The binder covered a helical face of a hemerythrin family protein from Dechloromonas agitata, a surface where exposed hydrophobic side chains lay among serines, acidic residues and several arginines. The structures and binding effects described here were all computed, with nothing measured in the lab.

Target sequence: MRITWGPDLQLGHRVIDGQHEELINLLNELDGAVAGDGALLADVLRRLDAYVLFHFSTEESLMRSLHQPEWLAAHRDEHRHFIAQMAAVREQARSCPAETVARLAEYLTQWLREHILVSDRRLVLALNQHAAADRLASTR

Starting binder sequence: MSDDEFRERFRRLLEKYFGDDDDAFGDESSEEFYEEFQELQDDYFADYYDEGQDPDEDSYERFDRLARAVYRAR

Folding the sequences together gives this model.
């Protein structure tokens, strides 16, 4: 399944939105690579792994300013779950037919869409509120 | 941390986990890369934290572009 990048996925944070666009582009490349040769699929999976970790690390670093350790821990758990599912996709791609890999890629695509629209939306709202409050504090 | 120092440290981190051996994405290796990258990110922003400040959106954008550039160049 492909995801079209558009306004419905934009949360209002320049860095996070740019990273989400890149991840969606990579997931769309993965969808196209499933029917291709194994070298193309391996390359797309490798690039997706790296960008996912950049994005998750950015979000967790940004959350430092919110001083909500239980929320940070829960958000990290979501990220670690996705990382574990990525590892499972890689392992199954070594021994499983293309249909199995395609099904797992669809699962990752749906999971990421839901993570963006629910968890990351909440995060961006809090980050924008914190930035407004911090700007006011710096003028005092 | 300077951008040049970040480039060198991140390049070495990428070679450690993403060289010619693709088993770097086993469960334990992915977690180790994740933790090491987060430490590198914290070191890059250390001047902000030492002054009791948080990096702003422009600083995160600069960091993101820098990290992507290093990754694409390998």
């Amino acid at each position: 399944m492909r995801i079209t990048w558009g306004p419905d996925l934009q949360l209002g944070h320049r860095v996070i939105d740019g990273q989400h666009e890149e991840l969606i582009n990579l997931l769309n490349e993965l969808d196209g690579a499933v029917a291709g040769d194994g070298a193309l699929l391996a390359d797309v999976l490798r690039r997706l792994d790296a960008y996912v970790l950049f994005h998750f690390s950015t979000e967790e670093s940004l959350m430092r300013s919110l001083h909500q350790p239980e929320w940070l821990a829960a958000h990290r758990d979501e990220h670690r779950h996705f990382i574990a599912q990525m590892a499972a996709v890689r392992e199954q791609a070594r021994s499983c037919p293309a249909e199995t890999v395609a099904r797992l890629a669809e699962y990752l695509t749906q999971w990421l869409r839901e993570h963006i629209l629910v968890s990351d939306r909440r995060l961006v709202l809090a980050l924008n509120q914190h930035a407004a409050a911090d700007r006011l504090a710096s003028t005092r | 941390m300077s951008d040049d120092e970040f480039r060198e440290r991140f390049r070495r981190l990428l070679e450690k986990y993403f060289g010619d051996d693709d088993d770097a994405f086993g469960d334990e290796s992915s977690e180790e890369f994740y933790e090491e990258f987060q430490e590198l990110q914290d070191d890059y922003f250390a001047d902000y934290y030492d002054e009791g400040q948080d990096p702003d959106e422009d600083s995160y954008e600069r960091f993101d572009r820098l990290a992507r550039a290093v990754y694409r160049a390998r």

This 74-residue minibinder had three helices. Its second helix lay along the target's Leu53, Phe54 and Ser57, while its third reached the target's Arg14, Val15, Tyr51 and Leu62.

The first variant, F45M in helix 2, was predicted to diminish binding sharply. The binder's Phe45 had only grazed the target's Ser61, and methionine made no lasting contact. Elsewhere, the binder's Tyr49 left the target's Arg64, and its Tyr60 lost a hydrogen bond to the backbone of the target's Ser61. The ring may have braced this part of the binder, since its direct contact hardly explained so large a drop.

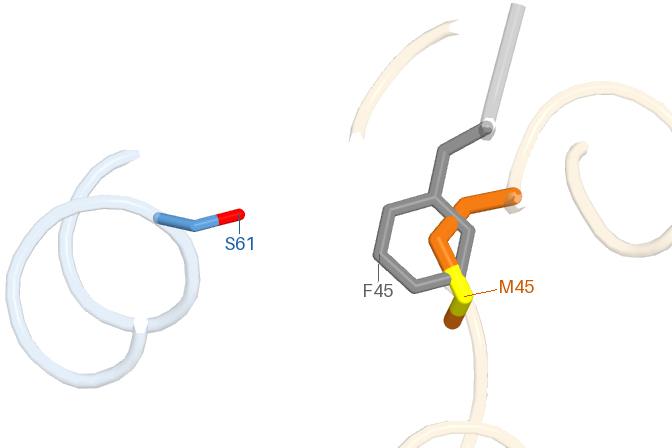
F45M near the target's Ser61, with the old side chain in gray, the new one in orange and target residues in blue. These views use one predicted model apiece and draw its polar contacts as dashes; some don't hold up in repeat predictions, and the text doesn't count them.

D27L, early in helix 2, came out ahead in the prediction and became the current lead. The binder's Asp27 had brushed the target's Ala87, and leucine found no consistent partner, although the binder's Gln41 now packed against the target's Ser57. Removing a charge near a nonpolar patch may have helped, but the contacts left the cause unclear.

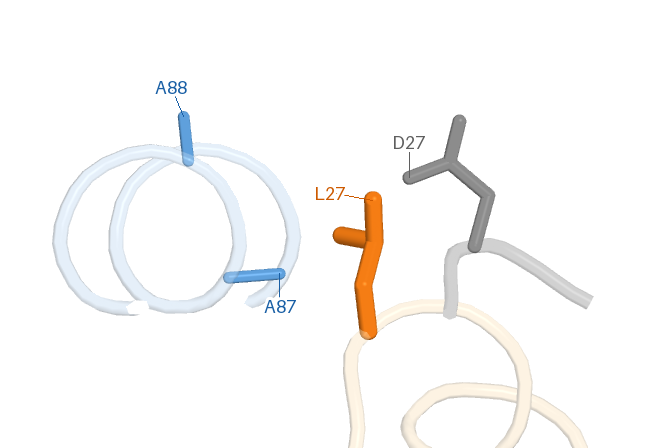
D27L near the target's Ala87 and Ala88, with the old binder laid onto the new pose.

Y34L, in helix 2, left predicted binding about unchanged and was not kept. The binder's Tyr34 had packed against the target's Leu53, Phe56, Ser57, Glu60, Arg80 and Ile83, with a hydrogen bond to Glu60. Leucine retained only Leu53 and Ser57. However, the pose shifted and the binder's Phe18 settled onto the target's Asp49, Ala50 and Leu53, perhaps offsetting the losses.

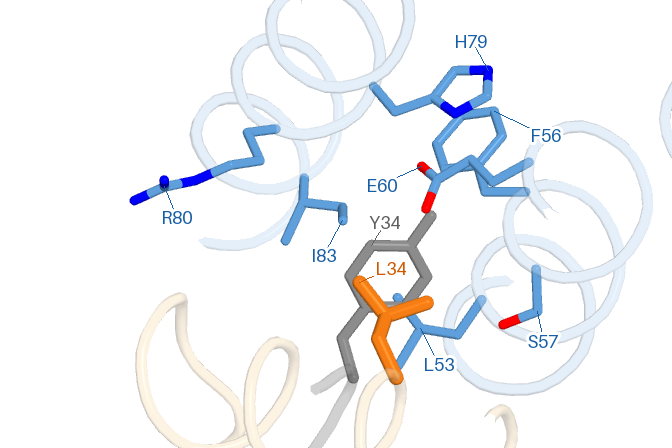
Y34L among target residues including Leu53, Phe56, Ser57 and Glu60.

Y34M was favored by the calculation and became the current lead. The pose shifted here too, bringing in the same contacts from the binder's Phe18 at the expense of the hydrogen bond to the target's Glu60. Unlike leucine, methionine still reached the target's Phe56 and Arg80 as well as Leu53 and Ser57. Its longer, flexible chain probably allowed the new pose while preserving more packing.

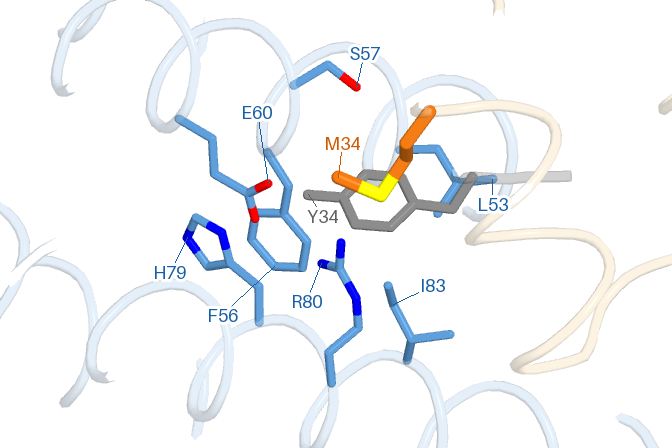
Y34M beside target residues including Leu53, Phe56, Ser57 and Arg80.

The variant combining Q41I in helix 2 with Y60W in helix 3 was expected to be a stronger binder, and both mutations were carried forward. Isoleucine replaced a hydrogen bond to the target's Ser61 with packing against Ser57 and Ser61. Tryptophan rested on the target's Ser61 and Leu62, where tyrosine had touched Val15 and Leu62. The binder's Gln38 also gained hydrogen bonds to the target's Glu60 and Arg76. A snugger fit around the serines was plausible, though neither mutation could be credited alone.

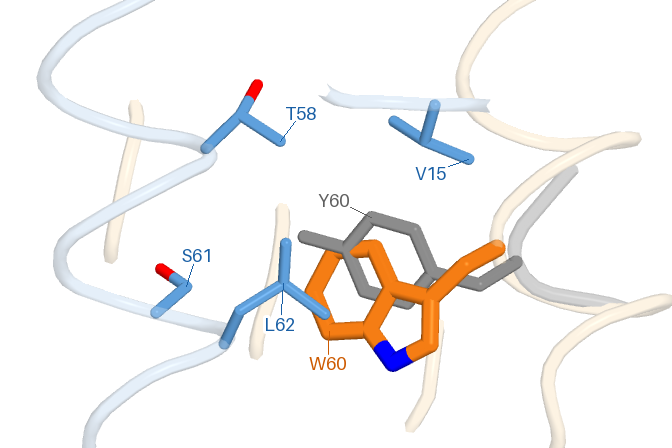
Y60W with the target's Val15, Thr58, Ser61 and Leu62.

With E57R, in helix 3, the prediction hardly moved and the current lead stayed. The binder's Glu57 had by then only skimmed the target's Arg14. Arginine hydrogen-bonded to the target's His13 and Asn128, while the binder's Gln38 lost its bond to the target's Arg76. Exposed hydrogen bonds compete with water, which may be why these added little.

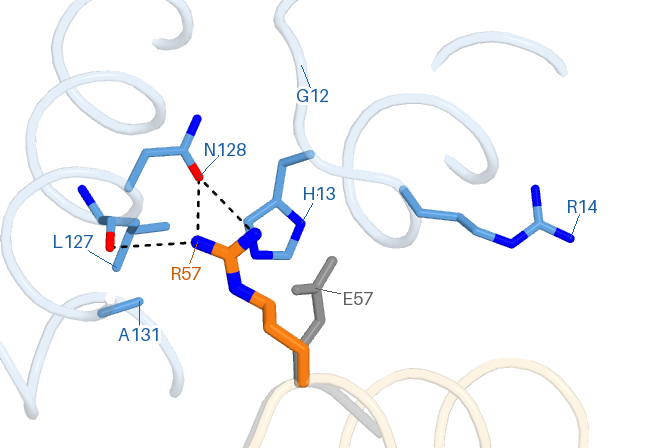
E57R near target residues including His13, Arg14 and Asn128.

D20S, in the loop after helix 1, was level with the current lead by the score and was set aside. The binder's Asp20 had made a backbone hydrogen bond to the target's Arg46, whereas serine made only glancing contact. That bond appeared to be dispensable.

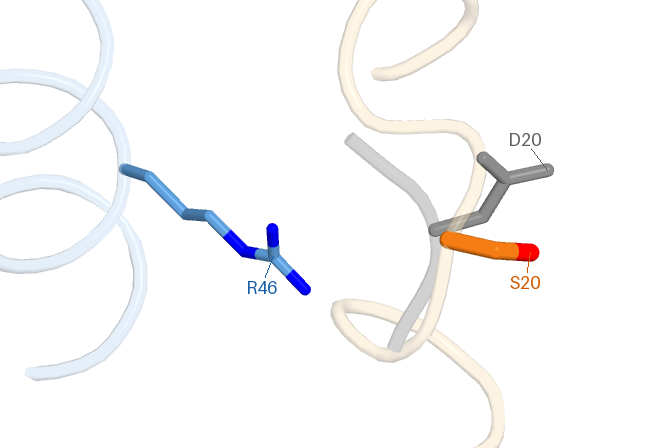
D20S next to the target's Arg46.

Pairing E57Q with E61Y in helix 3 had no clear effect on predicted binding, so neither was adopted. Glutamine hydrogen-bonded to the target's Asn128. Tyrosine gave up the salt bridge between the binder's Glu61 and the target's Arg14 but still packed against Arg14 and Val15, suggesting that this packing could do without the charge.

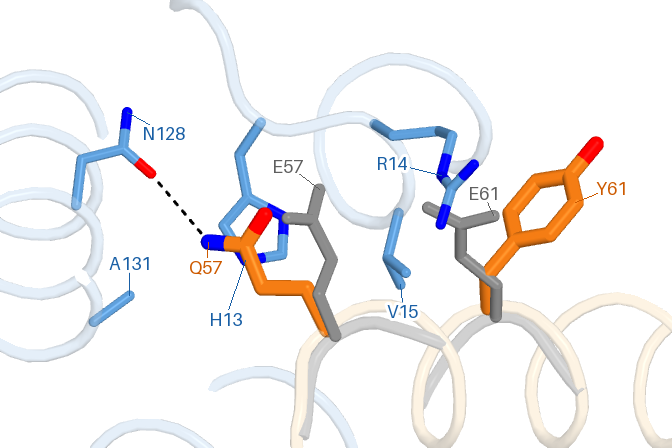
E61Y and E57Q near target residues including Arg14, Val15 and Asn128.

The calculation was indifferent to F25K, in the loop before helix 2, and the current lead remained. The binder's Phe25 had rested on the target's Leu53, and lysine held no stable contact. The binder's Leu27 moved from the target's Ile83 onto Asp49, Leu53 and Met86, so a hydrophobic neighbor seemed to fill in for the ring.

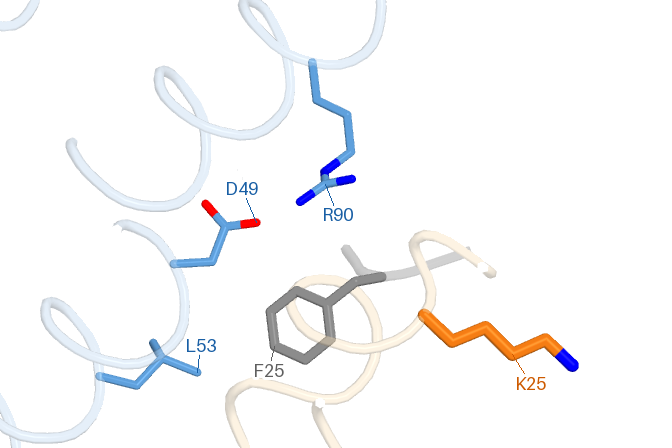
F25K near the target's Asp49, Leu53 and Arg90.

F37W with I41V, both in helix 2, came out behind in the prediction and was dropped. Tryptophan touched the target's Phe54 and Ser57 just as phenylalanine had, while the shorter valine lost the target's Ser57 and scarcely reached Ser61. The binder's Phe25 and Met34 also came off the target's Leu53. Crowding by the larger ring, a gap at position 41, or both could have been responsible.

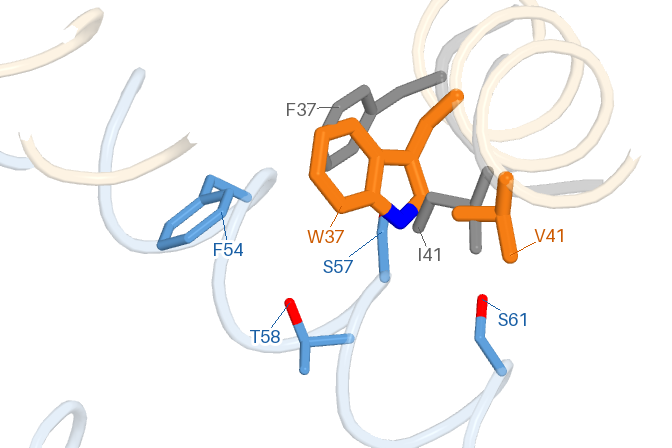
F37W and I41V facing the target's Phe54, Ser57, Thr58 and Ser61.

F18I, in helix 1, was inferior by the score and was rejected. The binder's Phe18 had covered the target's Asp49, Ala50 and Leu53 and made a backbone hydrogen bond to Arg46. Isoleucine packed only against Arg46 and Ala50, and the binder's Leu27 and Ser30 left the target's Ile83. A short, branched side chain probably could not span the patch as the flat ring had.

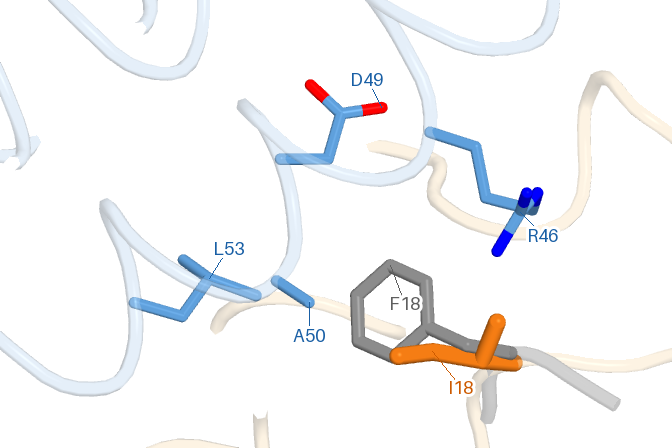
F18I against the target's Arg46, Asp49, Ala50 and Leu53.

G19Q in helix 1 plus E61K in helix 3 tied roughly with the current lead in the prediction and was not retained. The binder's Gly19 had grazed the target's Arg46, and glutamine found no regular partner. Lysine turned the salt bridge with the target's Arg14 into a close pairing of like charges, yet still packed against Arg14 and Val15. Charge again seemed to matter little at this position.

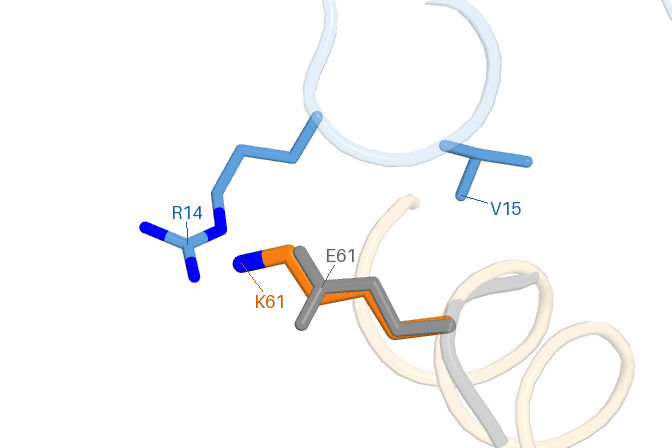
E61K beside the target's Arg14 and Val15.

The variant with D21Y in the first loop and W60F in helix 3 was expected to bind about as well as the current lead, which stayed. Tyrosine traded a salt bridge with the target's Arg46 for packing on Leu45, Arg46, Asp49 and Arg90, plus hydrogen bonds to Asp49 and Arg90. Phenylalanine kept tryptophan's contacts with the target's Ser61 and Leu62. Meanwhile, the binder's Phe18 and Phe25 left the target's Leu53, possibly canceling the gains.

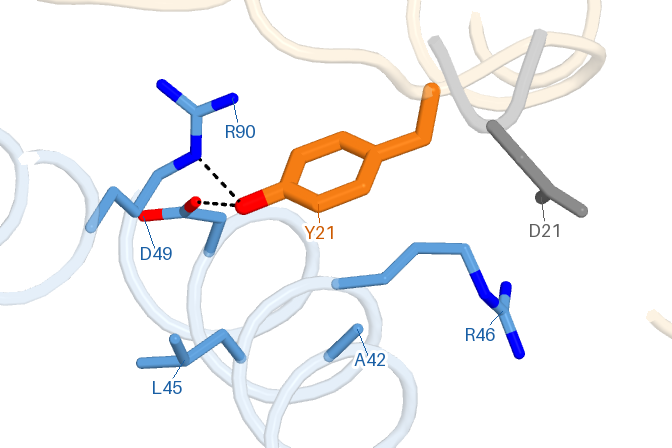
D21Y among the target's Ala42, Leu45, Arg46, Asp49 and Arg90.

I41L in helix 2 together with F63W in helix 3 was strongly disfavored by the calculation and was discarded. Leucine kept the target's Ser57 but lost Ser61. Tryptophan added the target's Val15 to the Phe54 and Thr58 contacts of the binder's Phe63. The pose shifted, pulling the binder's Phe18 off the target's Ala50 and its Leu27 off the target's Ile83. The bulkier ring may have levered the binder out of place, though leucine could also have contributed.

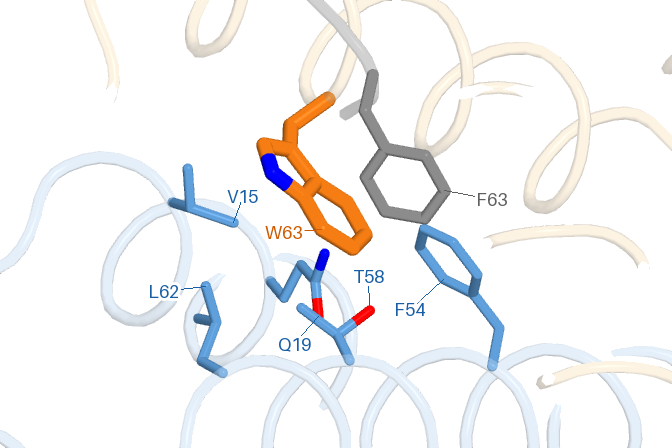
F63W with the target's Val15, Gln19, Phe54, Thr58 and Leu62.

D20L in the first loop with A67V in helix 3 made no real difference to the prediction, and neither was kept. Leucine lost the backbone bond to the target's Arg46, while valine sat on the target's Phe54 as alanine had. The binder's Phe10, Leu14 and Phe33 joined it on that ring as its Phe63 withdrew, which looked more like reshuffled packing than a better fit.

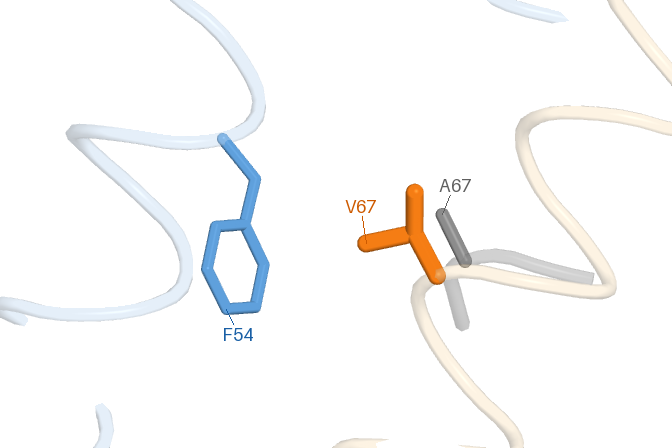
A67V against the target's Phe54.

D21S in the first loop with F37V in helix 2 was also neutral by the score, leaving the current lead in place. Serine gave up the salt bridge to the target's Arg46, and valine kept the target's Ser57 but lost Phe54. The binder's Phe10 moved onto that ring, perhaps compensating for the smaller side chain.

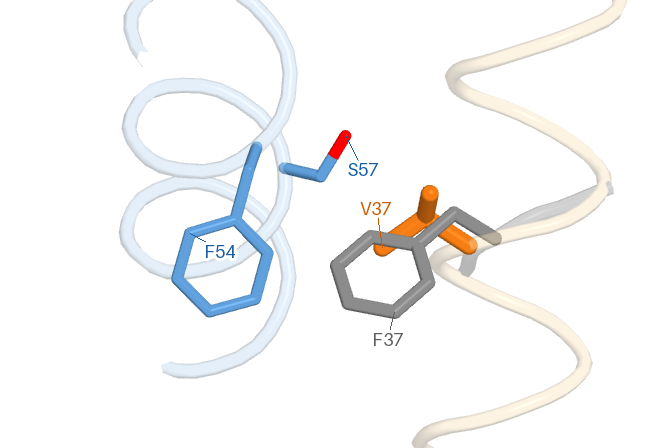
F37V near the target's Phe54 and Ser57.

The best design overall carried D27L, Y34M, Q41I and Y60W. It was predicted to bind far better than the starting design, with a confidently modeled interface.

Final binder sequence: MSDDEFRERFRRLLEKYFGDDDDAFGLESSEEFMEEFQELIDDYFADYYDEGQDPDEDSWERFDRLARAVYRAR

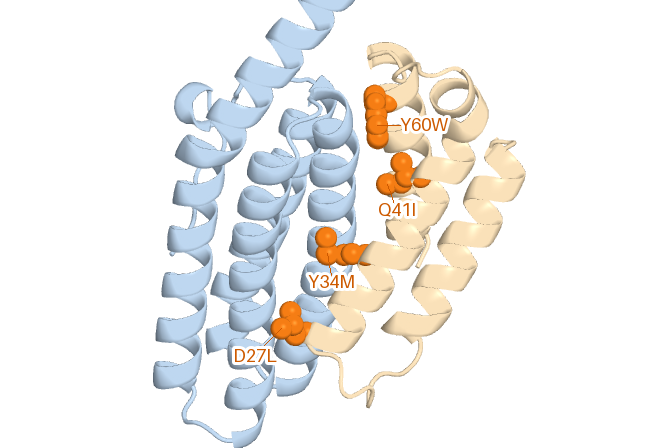
The whole final complex, with the target in pale blue, the binder in pale orange and the side chains that differ from the start as orange spheres.

Taken together, the predictions favored well-fitted nonpolar packing along the target's stretch from Ala50 to Leu62. In the binder, that meant an aromatic ring at 18 over the target's Ala50 and Leu53, a flexible methionine at 34 reaching the target's Leu53 and Phe56, and leucine over aspartate at 27, near the target's Ile83. Isoleucine at binder position 41 and tryptophan at 60 were favored as a pair around the target's Ser61, although phenylalanine at 60 also appeared acceptable. The binder's Phe37, Phe63 and Ala67 covered the target's Phe54.

The calculations argued against replacing the binder's Phe45 with methionine, despite its minimal target contact, or its Phe18 with isoleucine. They also disfavored tryptophan at 37 or 63 combined with valine or leucine, respectively, at 41. Binder positions 20, 21, 57 and 61 were tolerant in the variants tried, so the predictions gave more weight to preserving the fit of the central packing than to adding hydrogen bonds or keeping salt bridges at the rim.